# Shaping a nanobody against phosphopantetheine adenylyltransferase

A tryptophan, its broad aromatic ring set in a loop beside two arginines, is the landmark of this site on phosphopantetheine adenylyltransferase from the TACK group of archaea. Next to it lies a helix that mixes charged and hydrophobic side chains. The binder is a nanobody, a single antibody domain with three variable loops, CDR1 to CDR3, on a supporting framework.

Target sequence: MATVILGGTFEELHGGHVKLLIEAINLGDRILIGLTSDSFARSTKRRDIIKYEKRKENLVNLLKSIRKASGKHIEIFKIDDPYGPAIELEDIDIIVVSTETYPRAKEINEIRVLKGLKPLAIYVINLVETKEGEKISSTHVRVEKYDSWGRRLS

Starting nanobody: QVQLVESGGGLVQAGGSLRLSCAASGFTSSIVGYGWYRQAPGKEREFVAAIRRSGGSTYYADSVKGRFTISRDNAKNTVYLQMNSLKPEDTAVYYCAVLARSRSNPDGYDIYWGQGTQVTVSS

This is the structural model for those sequences.
Amino acid sequence: MATVILGGTFEELHGGHVKLLIEAINLGDRILIGLTSDSFARSTKRRDIIKYEKRKENLVNLLKSIRKASGKHIEIFKIDDPYGPAIELEDIDIIVVSTETYPRAKEINEIRVLKGLKPLAIYVINLVETKEGEKISSTHVRVEKYDSWGRRLS
Amino acid sequence: QVQLVESGGGLVQAGGSLRLSCAASGFTSSIVGYGWYRQAPGKEREFVAAIRRSGGSTYYADSVKGRFTISRDNAKNTVYLQMNSLKPEDTAVYYCAVLARSRSNPDGYDIYWGQGTQVTVSS
């Protein structure tokens, strides 16, 4: 029984977000979703963004539409930084990221090992952009596993 | 060959201060961060503080926040732990830890431990 974490702004939900959520739901029984605060999201996007409460409402509605999400323990946390609870919670097993956000997962594992927390397995989803700039999922899924010392098990 | 040289432990009265040092040498891959851990008799080793080499972000166990300060000198590959307002429950062997990129896989890490230095806080 695995605990899976992922994060994002989830402002305008698209196929890439759906793919990340479905992969996380398939991977574990407890799903932790870090949802960026308005101030943090604005600082990274450098524009007006949809308010946190609306983004959360849209995310919850999307999760309800995913049949496999039924019966899972899904928790949404507000985060004010790029690491969130991923560098604080001991009992997390897996982080799901895109190829774009993979470097963040590596930083998270660096911090976790420095703090004496077990490193997370990293599941990487390859996203491809359309000509319209929409991110779509690809079929490539990469998994990196680590021992308690942070060394890759391959 | 990798060496970690710890110093600064000793006996101190409650309320006192100590400064620990750990000099790292012999690394052939990049050091990414440093940590201090401690182990009291009959207990498991526990995290105390960590600092990243790049950017210098610091992390502390709740039990030491506000009393302990971790710092590093990147030129000397040395990490320090300033321990103030010491309490008897801080009594433990303190271990330096160094996190480096793995020699066999640059996507992973290796962690290196010092021999430990005893800190004893009398009441």
């Amino acid at each position: 029984m695995a605990t899976v974490i992922l994060g994002g702004t989830f402002e305008e939900l698209h196929g890439g977000h759906v793919k990340l959520l479905i992969e996380a739901i398939n991977l574990g029984d407890r799903i932790l979703i870090g949802l960026t605060s308005d101030s943090f999201a604005r600082s990274t996007k450098r524009r007006d963004i949809i308010k946190y409460e609306k983004r959360k409402e849209n995310l919850v509605n999307l999760l309800k539409s995913i049949r496999k999400a039924s019966g899972k323990h899904i928790e949404i946390f507000k985060i004010d930084d790029p690491y969130g609870p991923a560098i604080e919670l001991e009992d997390i097993d897996i982080i799901v990221v895109s190829t774009e956000t993979y470097p963040r997962a590596k930083e998270i594992n660096e911090i976790r090992v420095l703090k004496g927390l077990k490193p997370l397995a990293i599941y990487v989803i390859n996203l491809v952009e359309t000509k319209e700039g929409e991110k779509i999922s690809s079929t490539h899924v990469r998994v990196e596993k680590y021992d308690s010392w942070g060394r890759r098990l391959s | 060959q990798v060496q970690l040289v710890e110093s600064g432990g000793g006996l101190v009265q409650a309320g006192g201060s100590l400064r620990l040092s750990c000099a790292a040498s012999g690394f052939t891959s990049s050091i990414v961060g440093y940590g201090w851990y401690r182990q009291a008799p009959g207990k498991e080793r526990e995290f105390v503080a960590a600092i990243r080499r790049s950017g210098g972000s610091t992390y502390y166990a709740d039990s030491v926040k506000g009393r302990f300060t971790i710092s590093r000198d990147n030129a000397k590959n040395t990490v320090y732990l300033q321990m103030n307002s010491l309490k008897p429950e801080d009594t433990a062997v303190y271990y330096c830890a160094v996190l480096a990129r793995s020699r066999s896989n640059p996507d992973g890490y290796d962690i290196y431990w010092g021999q430990g230095t005893q800190v004893t806080v009398s009441s």

Every structure and outcome here is computed rather than measured, so the predicted effects on binding may be mistaken. Residues are numbered sequentially along each chain, not by an antibody scheme.

At the outset, the nanobody's framework and CDR2 cover the end of the target helix around Leu114, while CDR3 reaches the target loop carrying Trp149, Arg151 and Arg152. Each design is built on the current lead and compared with it, beginning with the starting nanobody. All changes are in the binder.

## Design 1

What happens with Gly33Leu/Tyr109Ser, which enlarges a CDR1 residue and shrinks one in CDR3?

Result: The pair is predicted to weaken binding greatly, and the lead stays. Binder Gly33 only grazes target Leu114, while binder Tyr109 rests against target Glu110 and shares a backbone hydrogen bond with Gly150. The variant has no reliable pose, so its contacts are unknown, and either change could be responsible.

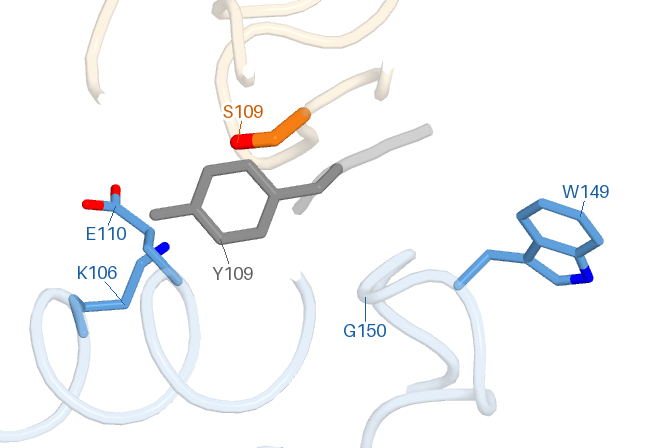
Tyr109Ser near target Lys106, Glu110, Trp149 and Gly150, with the old side chain gray, the new one orange and the target's residues blue. These views use one predicted model apiece and draw its polar contacts as dashes; a bond that most other predictions lack is treated as absent in the text.

## Design 2

How does Val32Pro/Asn105Ser, in CDR1 and CDR3, compare?

Result: It is predicted to be neutral and is not kept. Binder Val32 lies against target Glu110, and binder Asn105 against target Arg152, whereas their replacements only brush those partners. Binder Asp107 gains packing with Arg152, which may offset the loss.

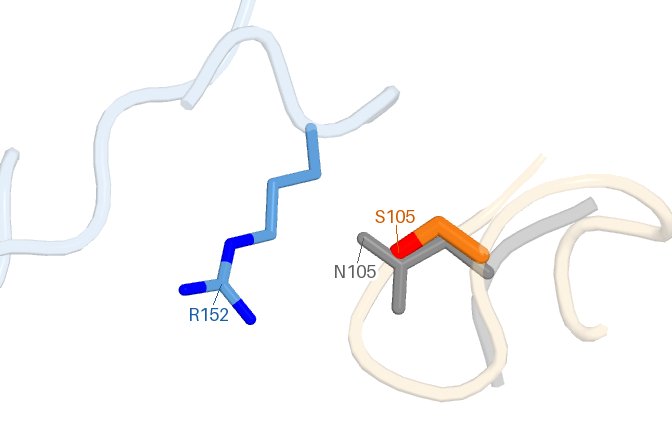
Asn105Ser beside target Arg152.

## Design 3

Gly33Asp/Asp107His adds an acid to CDR1 and removes one from CDR3. Does that help or hurt?

Result: It is expected to hurt badly and is dropped. Binder Asp107 forms salt bridges with target Lys106 and Arg152 and a backbone hydrogen bond to Lys106, although it sits near the like charge of Glu144. Histidine would give up the negative charge, but with position 33 also changed and no dependable pose, the cause remains open.

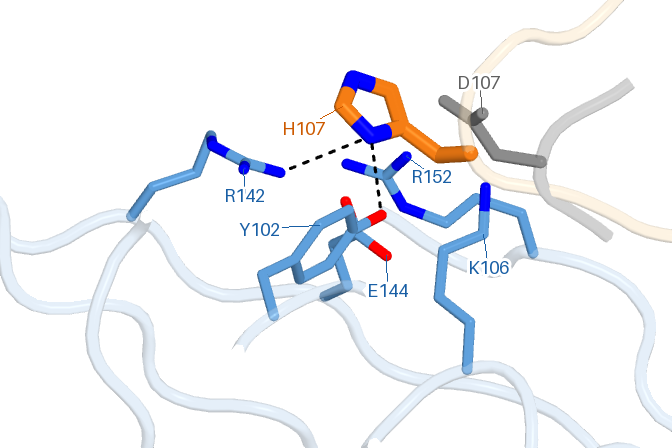
Asp107His among target Tyr102, Lys106, Arg142, Glu144 and Arg152.

## Design 4

What does Gly33Phe do on its own?

Result: This is a far poorer predicted binder, and the lead is unchanged. Glycine's slight contact with target Leu114 might suggest a gap to fill, yet the ring leaves the nanobody without a credible pose. There may be no room for a side chain, or the fold may need glycine's backbone freedom.

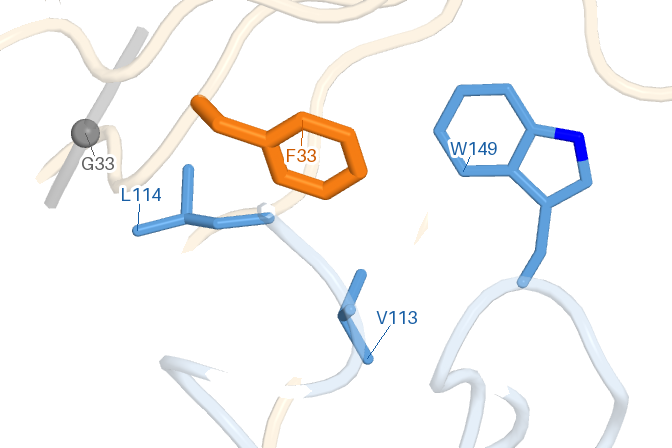
Gly33Phe near target Val113, Leu114 and Trp149.

## Design 5

Does Leu99Met, near the start of CDR3, make a difference?

Result: The score is about level, so leucine stays. Both side chains pack against target Val113 and Leu114. Methionine also reaches target Glu110, and binder Ile111 picks up target Val113, but the extra contact brings no clear gain. Either hydrophobic residue seems to serve.

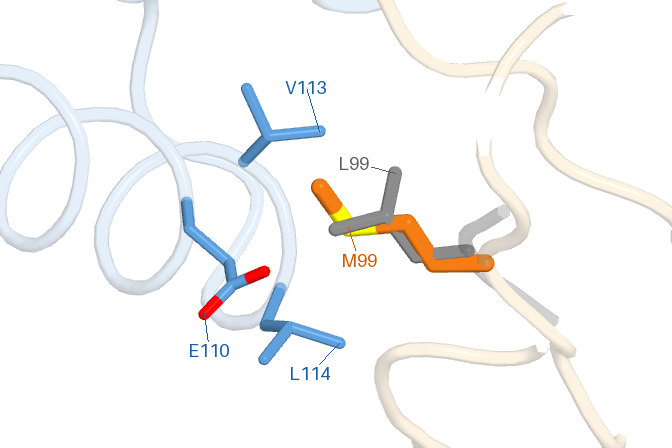
Leu99Met against target Glu110, Val113 and Leu114.

## Design 6

How does a flexible, unbranched side chain fare in CDR1, with Gly33Met?

Result: The change is predicted to be strongly deleterious and is discarded. Glycine's light touch on target Leu114 again gives way to an uncertain pose. Since methionine and phenylalanine each fail alone, the difficulty probably extends beyond rigid rings, and position 33 could also account for designs 1 and 3.

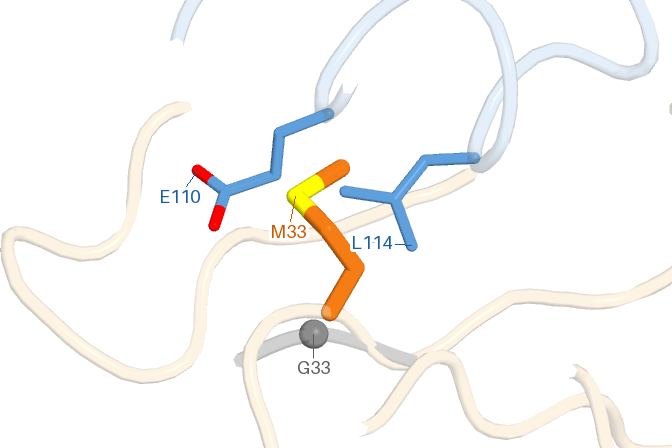
Gly33Met, laid onto the earlier design's pose, near target Glu110 and Leu114.

## Design 7

What follows from stiffening CDR3 with Gly108Pro?

Result: Predicted binding is essentially unchanged, and the lead holds. Glycine skims target Gly150 and Arg152, while proline settles against Arg152. However, binder Asp107 loses its backbone hydrogen bond to target Lys106, and binder Arg101 comes near that same positive lysine. The gains and losses may cancel.

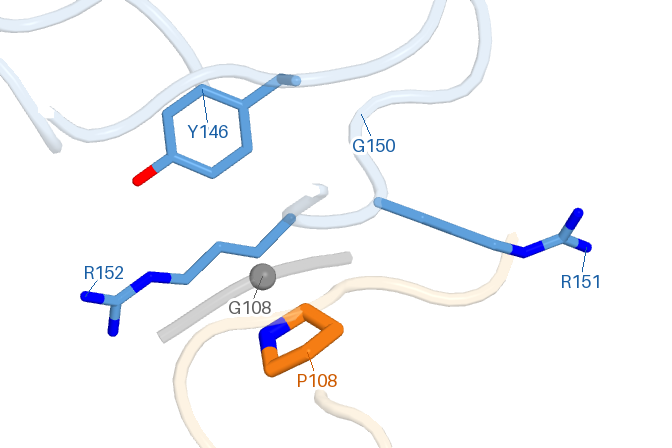
Gly108Pro beside target Tyr146, Gly150, Arg151 and Arg152.

## Design 8

What about a large aromatic in CDR1, with Val32Trp?

Result: The design is inferior by the score and is set aside. Valine packs against target Glu110, but the tryptophan variant cannot be placed with confidence. Its wide ring may be too bulky beside the helix.

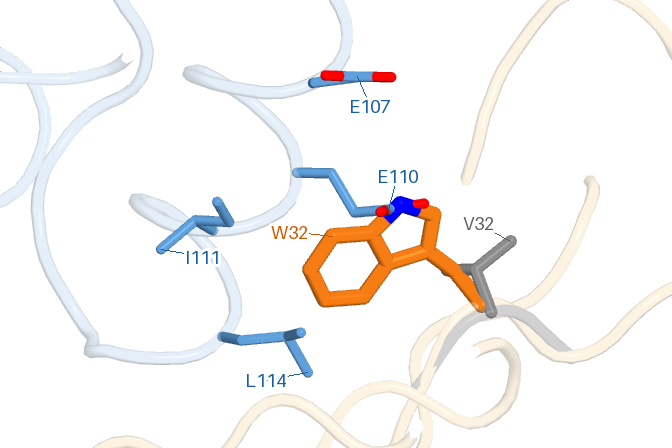
Val32Trp, laid onto the earlier design's pose, near target Glu107, Glu110, Ile111 and Leu114.

## Design 9

Arg52Asn puts a short, neutral side chain in CDR2. Which way does the prediction move?

Result: It is predicted to weaken binding, so arginine remains. Arginine forms a salt bridge with target Glu110 and lies against target Ile111, while asparagine scarcely reaches target Glu107 and Ile111. The pose shifts, and binder Tyr37, Tyr59 and Ile111 lose packing with target Gly116, Lys115 and Trp149, respectively. Position 52 appears to steady the wider interface.

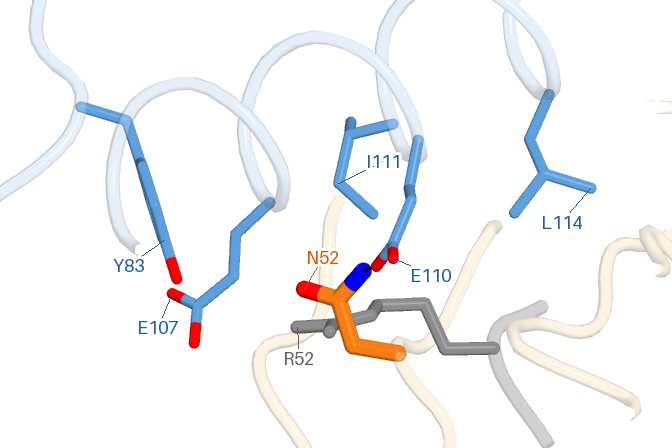
Arg52Asn facing target Tyr83, Glu107, Glu110, Ile111 and Leu114.

## Design 10

How does Ile111Trp, late in CDR3, perform?

Result: It is a better predicted binder and becomes the current lead. Isoleucine packs only on target Trp149, whereas tryptophan spans Val113, Leu114 and Trp149. The larger ring plausibly helps by covering hydrophobic surface on both helix and loop. Elsewhere, binder Arg52 gains a salt bridge with target Glu107, and binder Asp107 packs against target Arg152.

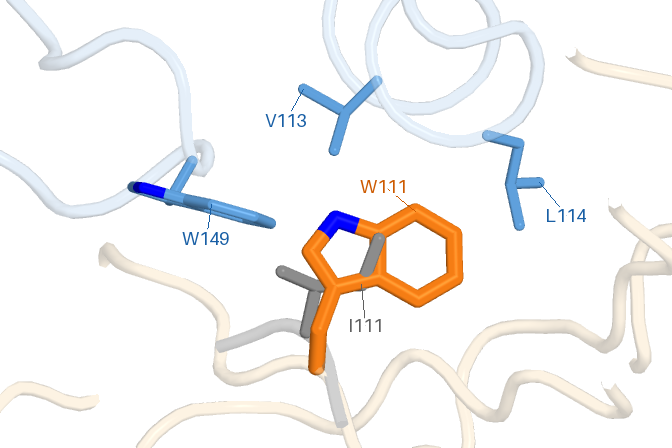
Ile111Trp with target Val113, Leu114 and Trp149.

## Design 11

What is the effect of Gly33Leu/Arg52Glu, which includes a charge reversal in CDR2?

Result: The pair is far inferior by the score and is rejected. In the current lead, binder Gly33 brushes target Leu114, and binder Arg52 pairs with target Glu107 and Glu110. A glutamate would probably repel those acids. Still, no reliable pose emerges, and losing Gly33 might be enough by itself.

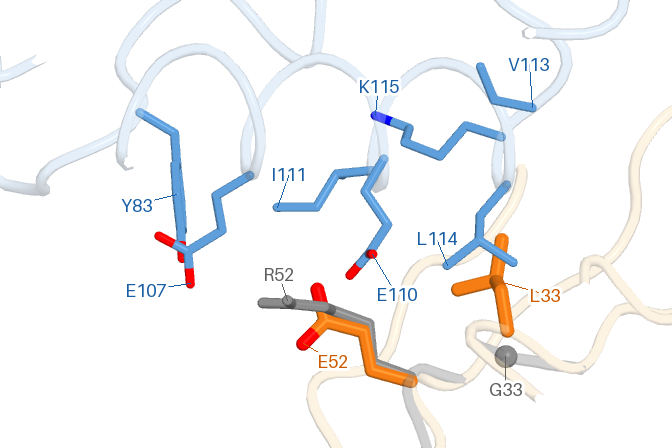
Arg52Glu/Gly33Leu, laid onto the earlier design's pose, with target Tyr83, Glu107, Glu110, Ile111, Val113, Leu114 and Lys115.

## Design 12

Where does Arg52Val/Trp111Val, with valines in CDR2 and CDR3, land?

Result: It is expected to hurt, and the current lead stands. Binder Val52 loses both salt bridges and only grazes target Ile111 and Leu114. Binder Val111 trades tryptophan's broad coverage for a faint touch on target Val113. Binder Leu99 gains contact with target Glu110, but binder Tyr109 loses packing on Gly150. Both valines look too short, though their effects cannot be separated.

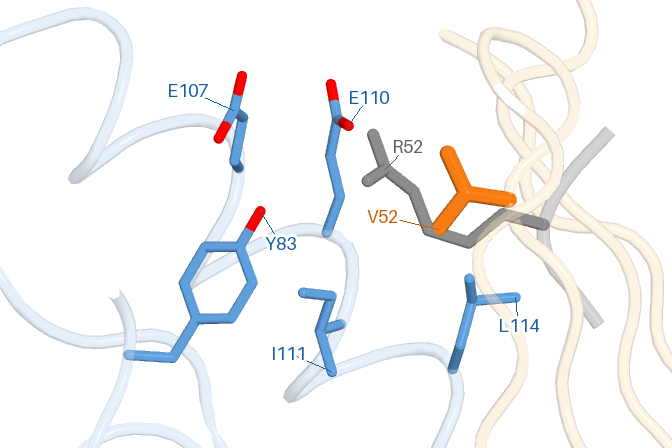
Arg52Val near target Tyr83, Glu107, Glu110, Ile111 and Leu114.

## Design 13

How does CDR3 respond to Leu99Val/Tyr109Glu?

Result: A large loss of binding is predicted, and neither change is kept. Binder Leu99 covers target Val113 and Leu114, and binder Tyr109 packs on target Glu110 and Gly150, bonding to the latter backbone to backbone. With no trustworthy pose for the variant, one can only infer that valine may fall short, or that glutamate may repel Glu110.

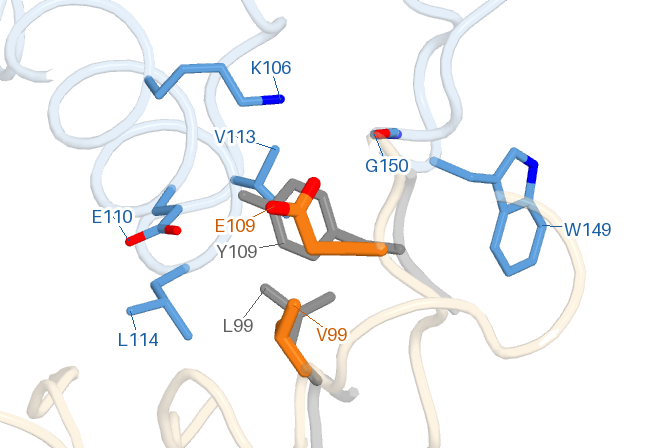
Tyr109Glu/Leu99Val near target Lys106, Glu110, Val113, Leu114, Trp149 and Gly150.

## Design 14

What happens when Asp107Gly removes a CDR3 side chain entirely?

Result: The change is predicted to be highly beneficial, making this the current lead. Aspartate packs and forms a salt bridge with target Arg152. Glycine gives up both and makes a backbone hydrogen bond to target Lys106. These contacts alone do not explain so large a gain. Glycine may let the loop relax, and an exposed salt bridge often contributes little because water competes for both charges.

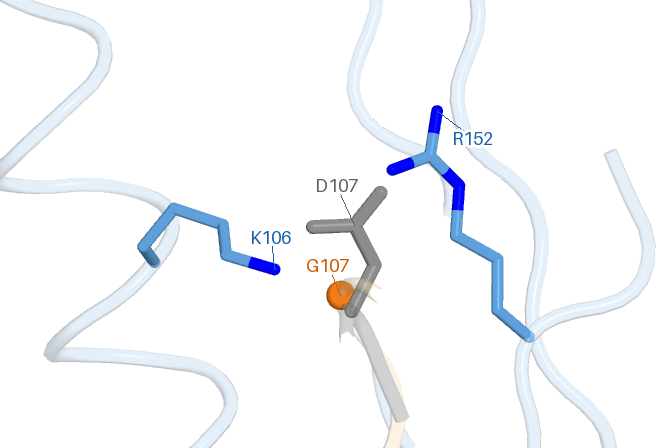
Asp107Gly beside target Lys106 and Arg152.

## Design 15

What comes of Val32Lys/Arg52His, which adds a positive charge to CDR1 and puts a polar ring in CDR2?

Result: Together they are predicted to strengthen binding, and both join the lead. Binder Lys32 packs on target Glu110, as valine does. Binder His52 replaces arginine's salt bridge to Glu110 with a hydrogen bond, and extends its packing from target Ile111 to Glu107 and Leu114. Binder Tyr59 gains contact with target Ile87 and binder Leu99 with Glu110, while binder Arg101 loses its salt bridge to Glu110. Histidine may fit more snugly and lysine may suit the acidic surroundings, but neither is tested alone.

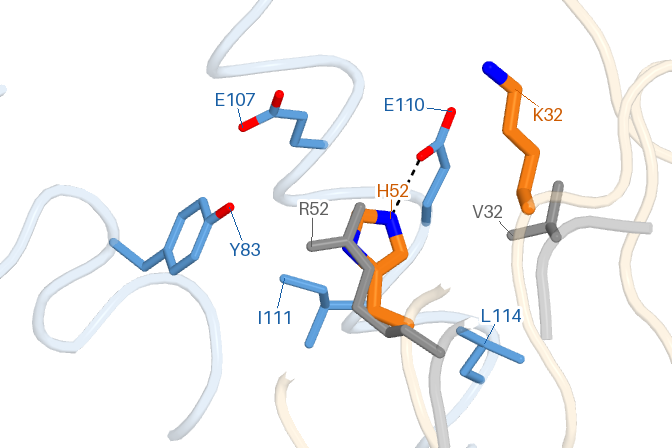
Arg52His/Val32Lys with target Tyr83, Glu107, Glu110, Ile111 and Leu114.

## What this target wants

The best design overall is design 15, which carries Val32Lys/Arg52His/Asp107Gly/Ile111Trp. It is a far better predicted binder than the start, with a confidently modelled interface.

Final nanobody: QVQLVESGGGLVQAGGSLRLSCAASGFTSSIKGYGWYRQAPGKEREFVAAIHRSGGSTYYADSVKGRFTISRDNAKNTVYLQMNSLKPEDTAVYYCAVLARSRSNPGGYDWYWGQGTQVTVSS

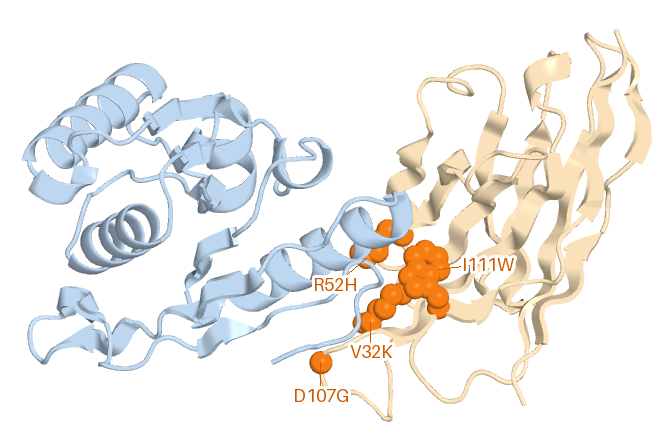
The whole final complex, with the target pale blue, the binder pale orange and the side chains that differ from the start as orange spheres.

The predictions favor broad hydrophobic coverage of target Val113, Leu114 and Trp149. Tryptophan at binder position 111 joins all three, supported by leucine at 99, where methionine is also tolerated. Binder Phe47 and Ala50 cover Leu114, Trp113 meets Trp149, Tyr59 rests on target Ile87, Ile111 and Lys115, and Tyr37 bonds to the target backbone. These five supporting residues are never varied, so their importance is inferred from contacts.

Around target Glu107 and Glu110, the models prefer a residue at binder position 52 that both packs and makes a polar bond: arginine, or histidine together with Lys32. Along the target loop, binder Tyr109 holds Gly150 and Asp110 pairs with Arg151, while position 107 does much better as glycine than as aspartate.

The predictions argue most strongly against replacing binder Gly33. They also disfavor tryptophan at 32 and asparagine at 52. Valine or glutamate at 52, valine at 99 or 111, and loss of Tyr109 deserve caution too, although that evidence comes only from paired changes.